Student: The target is a DUF2850 domain-containing protein from Vibrio: MVHKSSALRSSRSRFLFVIPLAIVCVFGYFHQQSVDPRKVYGVWVEVDAPPYQSDTLELSSSGVVINNRLVSTSFEFDGKQVTIITGEGATVYVVTGPFDSPRLKRIVPVSPIKQFAKIMM

The starting nanobody is: QVQLVETGGGSVQAGDSLTLSCAASERGVFDRAVGWYRQVPGKEREPVAALFVVAGSTNYADSVEGRFTISRDNAKNTMYLRMSSLKPEDTAVYYCAAAGKSRGGRYSMYWGQGTQVTVSS

In silico complex, binder last:
């Protein structure tokens, strides 16, 4: 008589565990897509600076190139902000602007004002 | 004036391979960030492949990853796109591009005039 009650509990338990696990996996997948650093890969050029004083910023899977020099082998991206740590300290940019014309606006250090526009994806 | 000239386009059948070449009129054009783009009539130009020379990394559109390879031959001052396992969906005008400084000092993109690739079923 023990076999009937075990079968019923086992069937309900399988459904109860499978559904929550699937929900966690879906949330984990979308979170990973939202912080994908590929969103900021490319060549970025400083706006509103004289041409001979305009900086370039290149972000890729191999790190950060500033003015044709590799300054870090990595950067952090949290979905909104890019953080670059070098021997000179930390620099932080926020991604702003429309999807098809994004900007990187420096927020650490705040001054002087510095923004970049993407010219190559 | 920097000029980029694409060659190697043509008509092929699905499953075939084709290699595009991009020659530059000046040296140093392919020493920073270089890439290939494509455009289907009536649609916006889209990125296909990028080579970040200083960082030493590549980036590919999801639709071509594993099938296309960007490279350069510095001695020949030439950039390449090797396309294998071609599909009808790869039919487009292909443009090479390089990021660099103009004579006016502003960092921008140099573009080729494009080469047609047609893939038949």
């Amino acid at each position: 008589m023990v076999h009937k009650s075990s079968a019923l509990r086992s069937s309900r338990s399988r459904f109860l565990f499978v559904i929550p696990l699937a929900i966690v996996c879906v949330f984990g997948y979308f979170h990973q897509q939202s912080v994908d650093p590929r969103k900021v890969y490319g060549v970025w050029v400083e706006v509103d600076a004289p041409p001979y004083q305009s900086d370039t910023l290149e972000l890729s899977s191999s790190g950060v190139v500033i003015n044709n020099r590799l300054v870090s082998t990595s950067f952090e991206f949290d979905g909104k902000q890019v953080t670059i740590i070098t021997g000179e300290g930390a620099t932080v940019y926020v991604v702003t602007g429309p999807f098809d014309s994004p900007r990187l606006k420096r927020i650490v250090p705040v001054s002087p004002i510095k923004q970049f526009a993407k010219i190559m994806m | 004036q920097v000029q980029l000239v694409e060659t190697g386009g043509g008509s092929v059948q699905a499953g075939d391979s084709l290699t595009l070449s991009c020659a530059a009129s000046e040296r140093g054009v392919f020493d920073r960030a270089v890439g290939w783009y494509r455009q289907v009539p009536g649609k916006e130009r889209e990125p296909v492949a990028a080579l970040f020379v200083v960082a030493g990394s590549t980036n590919y559109a999801d639709s071509v990853e594993g099938r296309f390879t960007i490279s350069r031959d510095n001695a020949k001052n030439t950039m390449y796109l090797r396309m294998s396992s071609l599909k009808p969906e790869d039919t487009a005008v292909y443009y090479c591009a390089a990021a660099g400084k103009s004579r006016g000092g502003r960092y921008s993109m140099y573009w080729g005039q494009g080469t047609q690739v047609t893939v038949s079923s």

Tutor: Every structure and effect here is predicted, and none comes from a binding measurement.

Student: Numbering sequentially along each chain, the first round is R32→K in the binder's CDR1, where arginine rests against target N68. True or false: this boosts predicted affinity.

Tutor: False; it falls sharply, and the model finds no reliable way to dock the variant. Lysine keeps the positive charge, so arginine's broad, flat guanidinium group may be what matters.

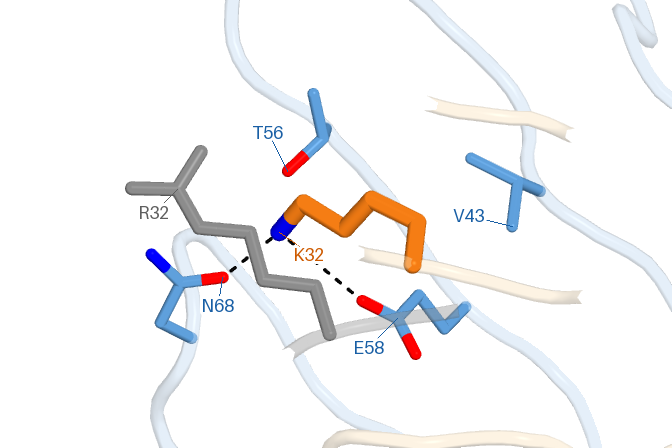
R32→K near target V43, T56, E58 and N68, with the old side chain gray, the new one orange and target residues blue. Each close-up shows one of several predicted models, with close polar atoms joined by dashes; the discussion ignores those that don't recur across predictions.

Student: Binder N59 in CDR2 only grazes target Y41 and M121. Is N59→W a predicted downgrade from the parent sequence?

Tutor: Yes, a large one, with no trustworthy docked arrangement. This parent sequence may not accommodate the bulky ring, though there are no contacts to check that against.

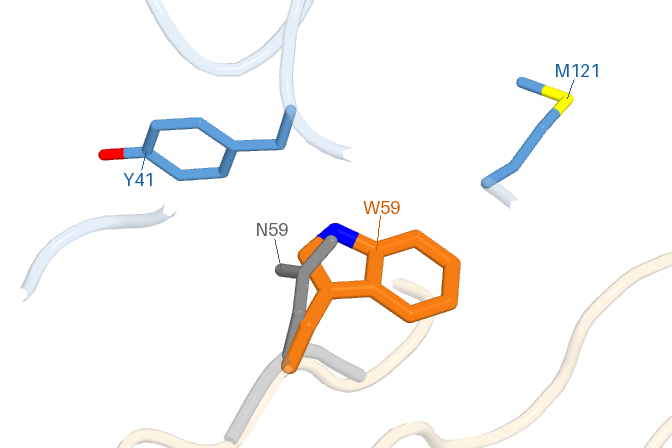
N59→W laid onto the earlier design's pose, near target Y41 and M121.

Student: Binder S57, also in CDR2, hydrogen-bonds to target S60. What is the expected effect of S57→D on binding?

Tutor: Enhanced binding, so D57 enters the parent sequence. It hydrogen-bonds to target S60 and S61 and to the backbone of S61 and S62, nestling against S60 and S62. Binder F52 also gains contact with target V43. A carboxylate can accept several hydrogen bonds, which probably suits this loop full of hydroxyls and backbone amides.

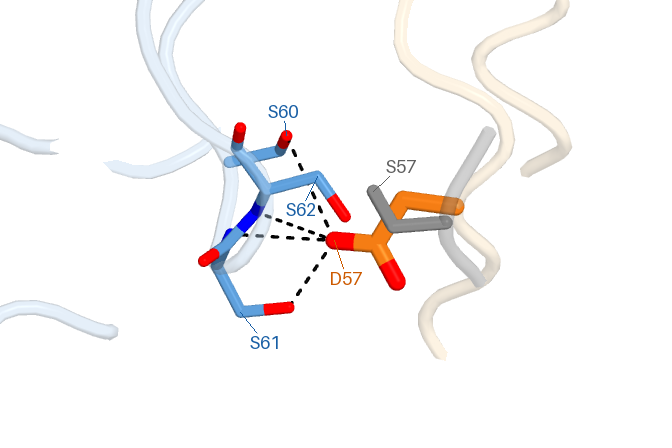
S57→D with target S60, S61 and S62.

Student: Back to binder R32, which leans on target N68. Would R32→L tighten or loosen the modelled grip?

Tutor: Loosen it greatly. Leucine merely brushes target V43, T56, E58 and N68, and binder Y107 loses target I119. With lysine also faring badly, neither charge nor a greasy chain seems enough to replace arginine's shape and hydrogen-bonding ability.

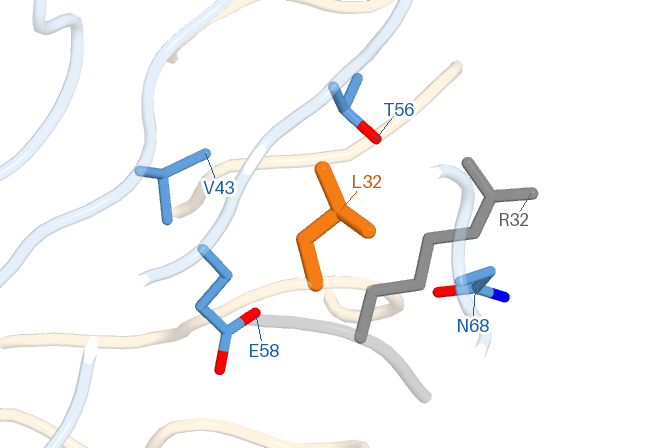
R32→L with target V43, T56, E58 and N68.

Student: Binder N59 now skims target R38 and Y41, while G104 in CDR3 skims target P51. True or false: N59→T + G104→N raises predicted affinity.

Tutor: False; it stays about level, and neither swap is kept. T59 settles against target Y41, while N104 only brushes P51 and Y52. Binder A33 gains target M120, but binder F52 loses E58. These changes may offset each other, and the swaps cannot be judged separately.

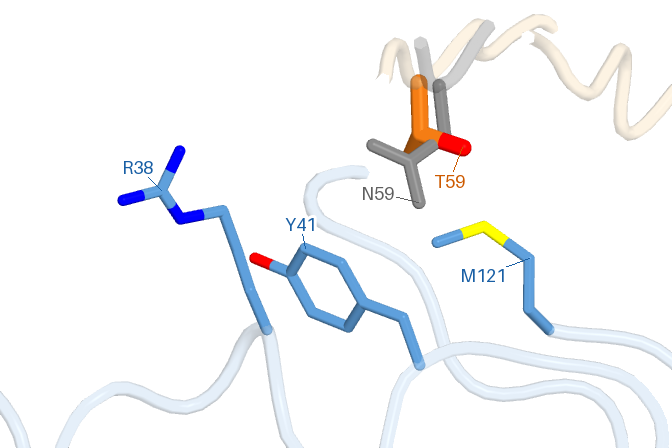
N59→T, from the paired swap, with target R38, Y41 and M121.

Student: Binder Y107 in CDR3 lies across target V43, V45, T56 and I119. Should we expect Y107→R to be a downgrade?

Tutor: Yes, a downgrade. Arginine keeps V45 and hydrogen-bonds to T56, but gives up V43 and I119, and binder F52 loses target E58. This largely hydrophobic strand surface probably suits an aromatic ring better than a flexible, charged chain.

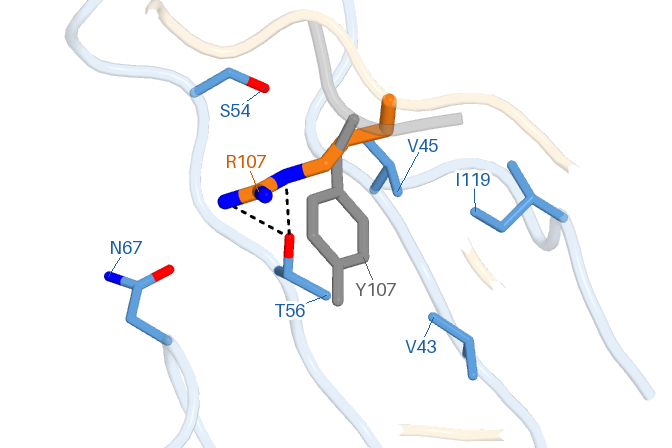
Y107→R with target V43, V45, T56 and I119 among the residues drawn.

Student: Binder V54 in CDR2 contacts target V65 and N68, and M109 in CDR3 contacts target I119 and M120. Sum up the predicted consequence of V54→I + M109→L.

Tutor: Stronger binding, and both swaps join D57 in the parent sequence. Each new residue keeps the same partners, so the contacts alone don't explain the gain. Isoleucine may fill more space, and leucine is less floppy than methionine, but neither can be credited alone.

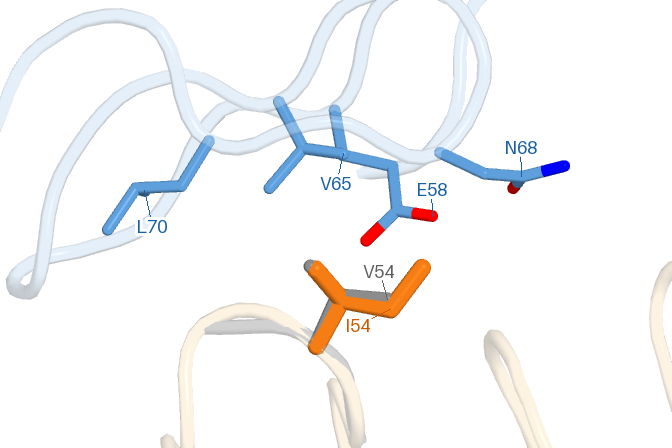
V54→I, from the paired swap, with target E58, V65, N68 and L70.

Student: Binder G105 in CDR3 has only a glancing contact with target P51. Does G105→Y tighten or loosen the computed grip?

Tutor: It loosens it. Tyrosine does lie against P51, as aromatic rings often do with proline, but binder R106 loses its own contact there. The loop may need glycine's flexibility or small size more than it needs a ring.

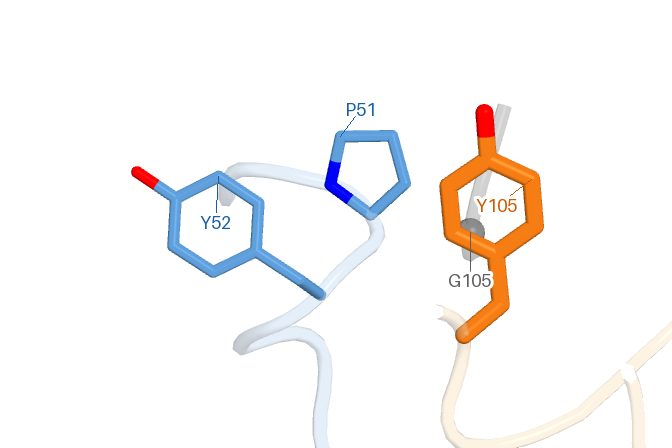
G105→Y with target P51 and Y52, the old binder laid onto the new pose.

Student: Binder G56 in CDR2 just grazes target S62. True or false: G56→R improves predicted affinity.

Tutor: False; it is essentially unchanged, so glycine stays. Arginine also just grazes S62. Its side chain probably points into solvent, where added length and charge accomplish little.

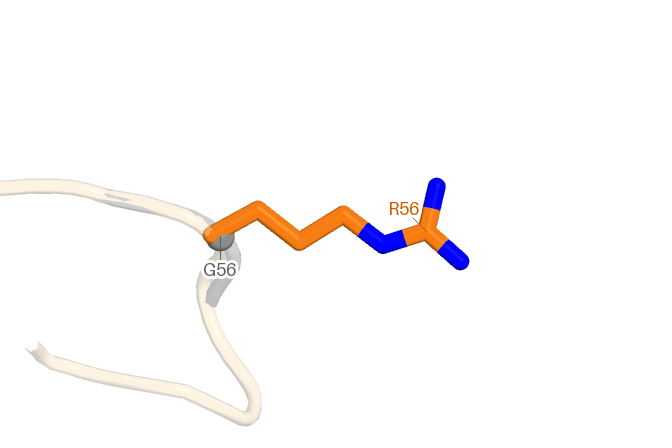
G56→R, with no target residue close enough to be drawn.

Student: Binder I54 sits against target V65 and N68. Would I54→A count as a predicted downgrade?

Tutor: Yes, a severe one. Alanine still reaches both residues, but a lone methyl group presumably buries much less surface than valine or isoleucine. Having the same partners does not guarantee the same fit.

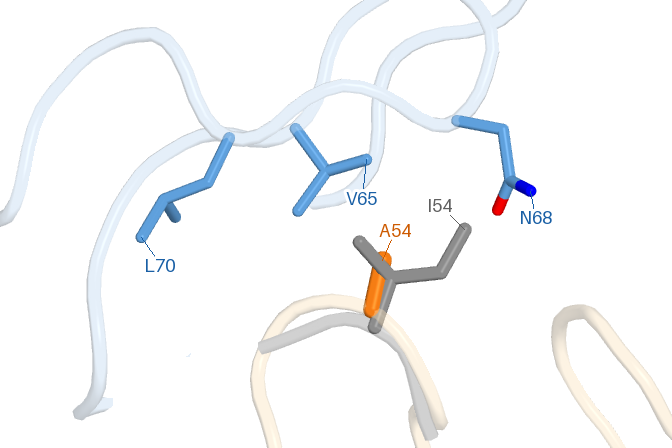
I54→A with target V65, N68 and L70.

Student: Binder F52 in CDR2 covers target G42, V43, E58 and S60. What does F52→G mean for modelled binding?

Tutor: Greatly reduced binding, and the nanobody shifts position. Glycine only skims target S61 and S62. Binder Y37 loses its hydrogen bond to the backbone of target M121, binder I54 loses N68, and binder D57 no longer sits snugly against S60. The ring appears to seat the whole surrounding interface.

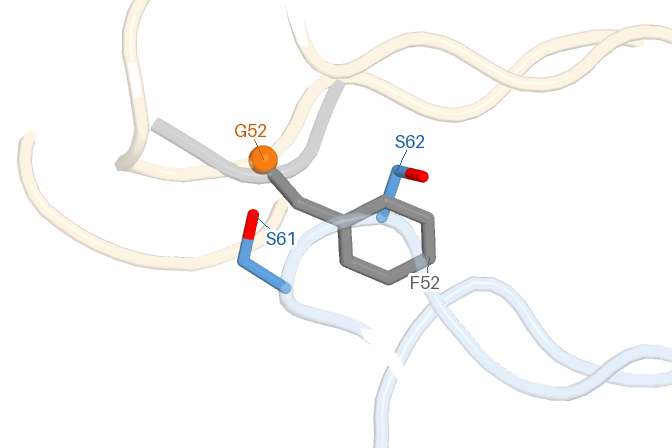
F52→G with target S61 and S62, the old binder laid onto the new pose.

Student: Binder G35 in CDR1 lightly touches target M120. Is G35→V expected to tighten or loosen the grip?

Tutor: Loosen it drastically, leaving no dependable docking. There may be no room for a branched side chain, either against M120 or within the nanobody itself.

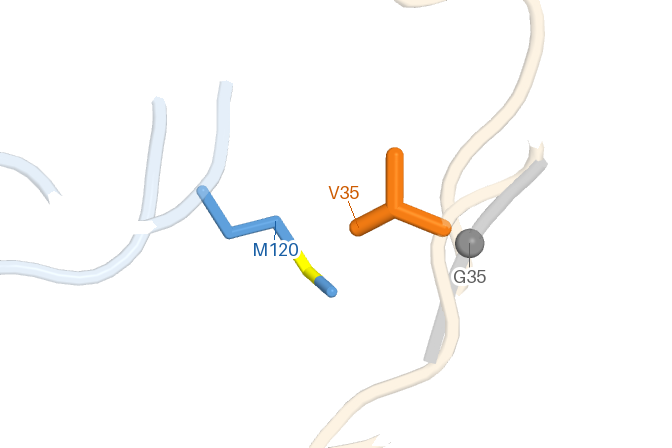
G35→V laid onto the earlier design's pose, near target M120.

Student: Binder S108 in CDR3 brushes target I119. True or false: S108→P increases computed affinity.

Tutor: False; it drops steeply. Proline makes no lasting contact with the target, and binder R106 loses target P51. Proline restricts the backbone and removes an amide hydrogen, which could distort the stretch carrying binder Y107 and L109.

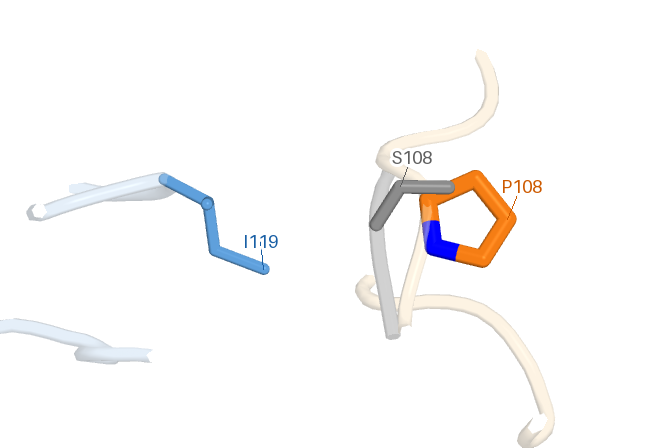
S108→P with target I119.

Student: N59→W comes up again, with binder N59 grazing target Y41 and M121. Is it a predicted downgrade from the present parent sequence?

Tutor: No, an upgrade, and W59 is carried forward. Tryptophan presses against target M121, and binder A50 and F52 gain contact with it too, apparently forming a hydrophobic cradle for the methionine. Since this swap fares so badly in the starting design, D57, I54 and L109 may steady an arrangement that can use the ring. We cannot tell which of them matters.

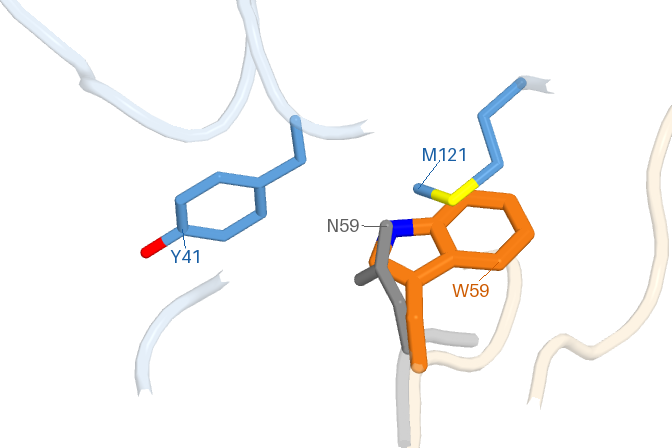
N59→W with target Y41 and M121.

Student: Binder S108 still only skims target I119. How would you summarise the predicted binding of S108→R?

Tutor: About unaltered, so serine stays. Arginine also only skims I119. A large side chain is tolerated here, which supports the idea that proline's trouble lies in the backbone.

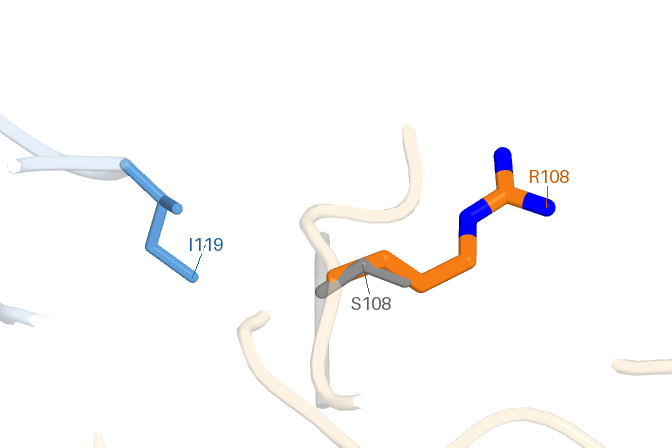
S108→R with target I119.

Student: In CDR2, binder A50 touches target M121, and D57 hydrogen-bonds along target S60, S61 and S62. Would A50→L + D57→S tighten or loosen the predicted grip?

Tutor: Neither, likely, and the parent sequence stands. Leucine reaches both M120 and M121, while serine keeps only a hydrogen bond to S60. Given aspartate's earlier advantage, extra hydrophobic contact may be making up for lost hydrogen bonds, but A50→L is never tried alone.

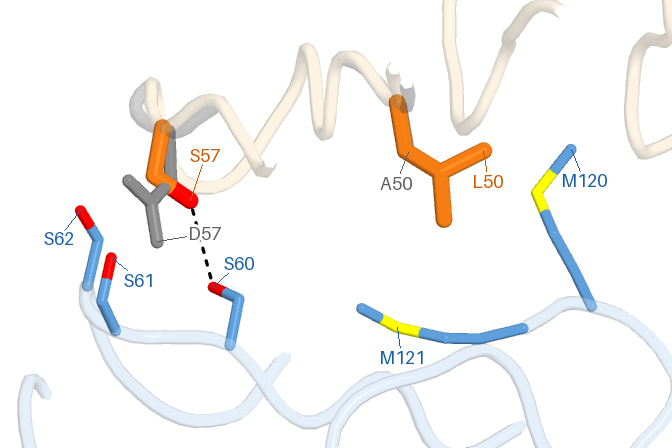
A50→L + D57→S with target S60, S61, S62, M120 and M121.

Student: Binder F52 now lies against target G42, E58, S60 and M121. True or false: F52→I lifts modelled affinity.

Tutor: False; it plunges, and no convincing complex emerges. Taken with the glycine result, this suggests that hydrophobicity alone is insufficient. A flat ring probably fits over target G42, which has no side chain, in a way that branched isoleucine cannot.

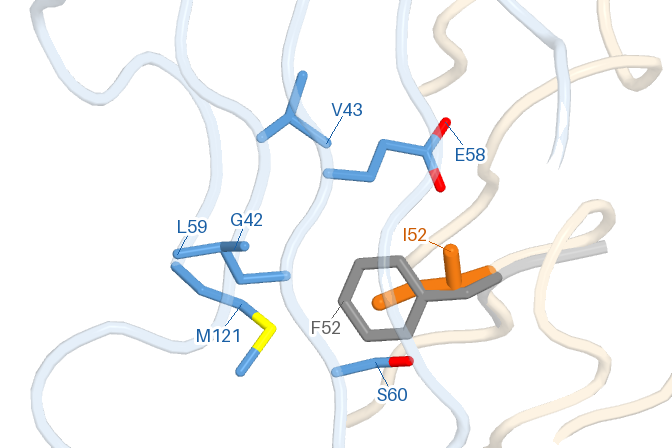
F52→I laid onto the earlier design's pose, near target G42, E58, S60 and M121 among others.

Student: Binder R106 in CDR3 rests on target P51. Should R106→D be considered a downgrade in predicted binding?

Tutor: No, essentially a lateral move, and arginine stays. Aspartate has no persistent target contact, yet losing P51 and reversing the charge cost little. That contact seems peripheral, so its loss probably does not explain the setbacks with G105→Y and S108→P.

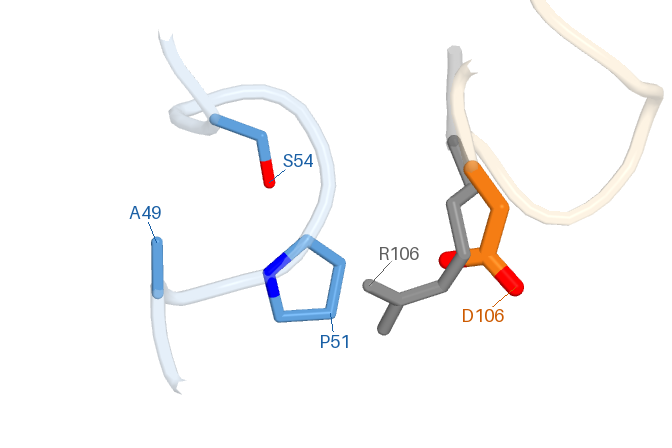
R106→D with target A49, P51 and S54.

Student: Which design comes out best overall?

Tutor: The one carrying V54→I + S57→D + N59→W + M109→L. It is predicted to bind far better than the start, with a confidently modelled interface.

Its sequence is: QVQLVETGGGSVQAGDSLTLSCAASERGVFDRAVGWYRQVPGKEREPVAALFVIAGDTWYADSVEGRFTISRDNAKNTMYLRMSSLKPEDTAVYYCAAAGKSRGGRYSLYWGQGTQVTVSS

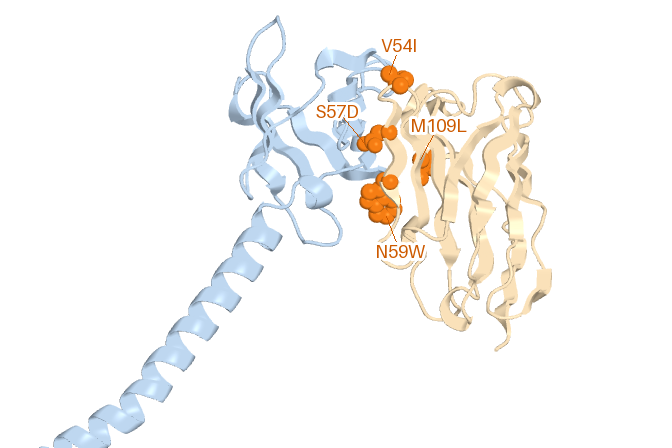
The whole final complex, with the target pale blue, the binder pale orange and side chains that differ from the start as orange spheres.

Student: What does this target want from a binder?

Tutor: The predictions favor aromatic rings on its strands: binder F52 over target G42, E58 and S60, and binder Y107 over target V45, T56 and I119. Beside target N68 they favor arginine at binder position 32, along with a substantial hydrophobe such as isoleucine at 54, which also meets target V65. The target's S60 to S62 loop suits a hydrogen-bond acceptor such as binder D57.

Target I119, M120 and M121 suit hydrophobic company. Binder L109 meets the first two, while binder P47, A50, F52 and W59 surround M121, though tryptophan helps only with the earlier swaps in place. Binder Y37 hydrogen-bonds to M121's backbone and binder D62 forms a salt bridge with target R38, but neither framework residue is tested by a swap.

The predictions disfavor replacing binder R32, F52 or Y107, shrinking 54 to alanine, adding bulk at G35 or G105, and putting proline at 108. The charged swaps tried at binder positions 56, 106 and 108 are tolerated but bring no expected gain.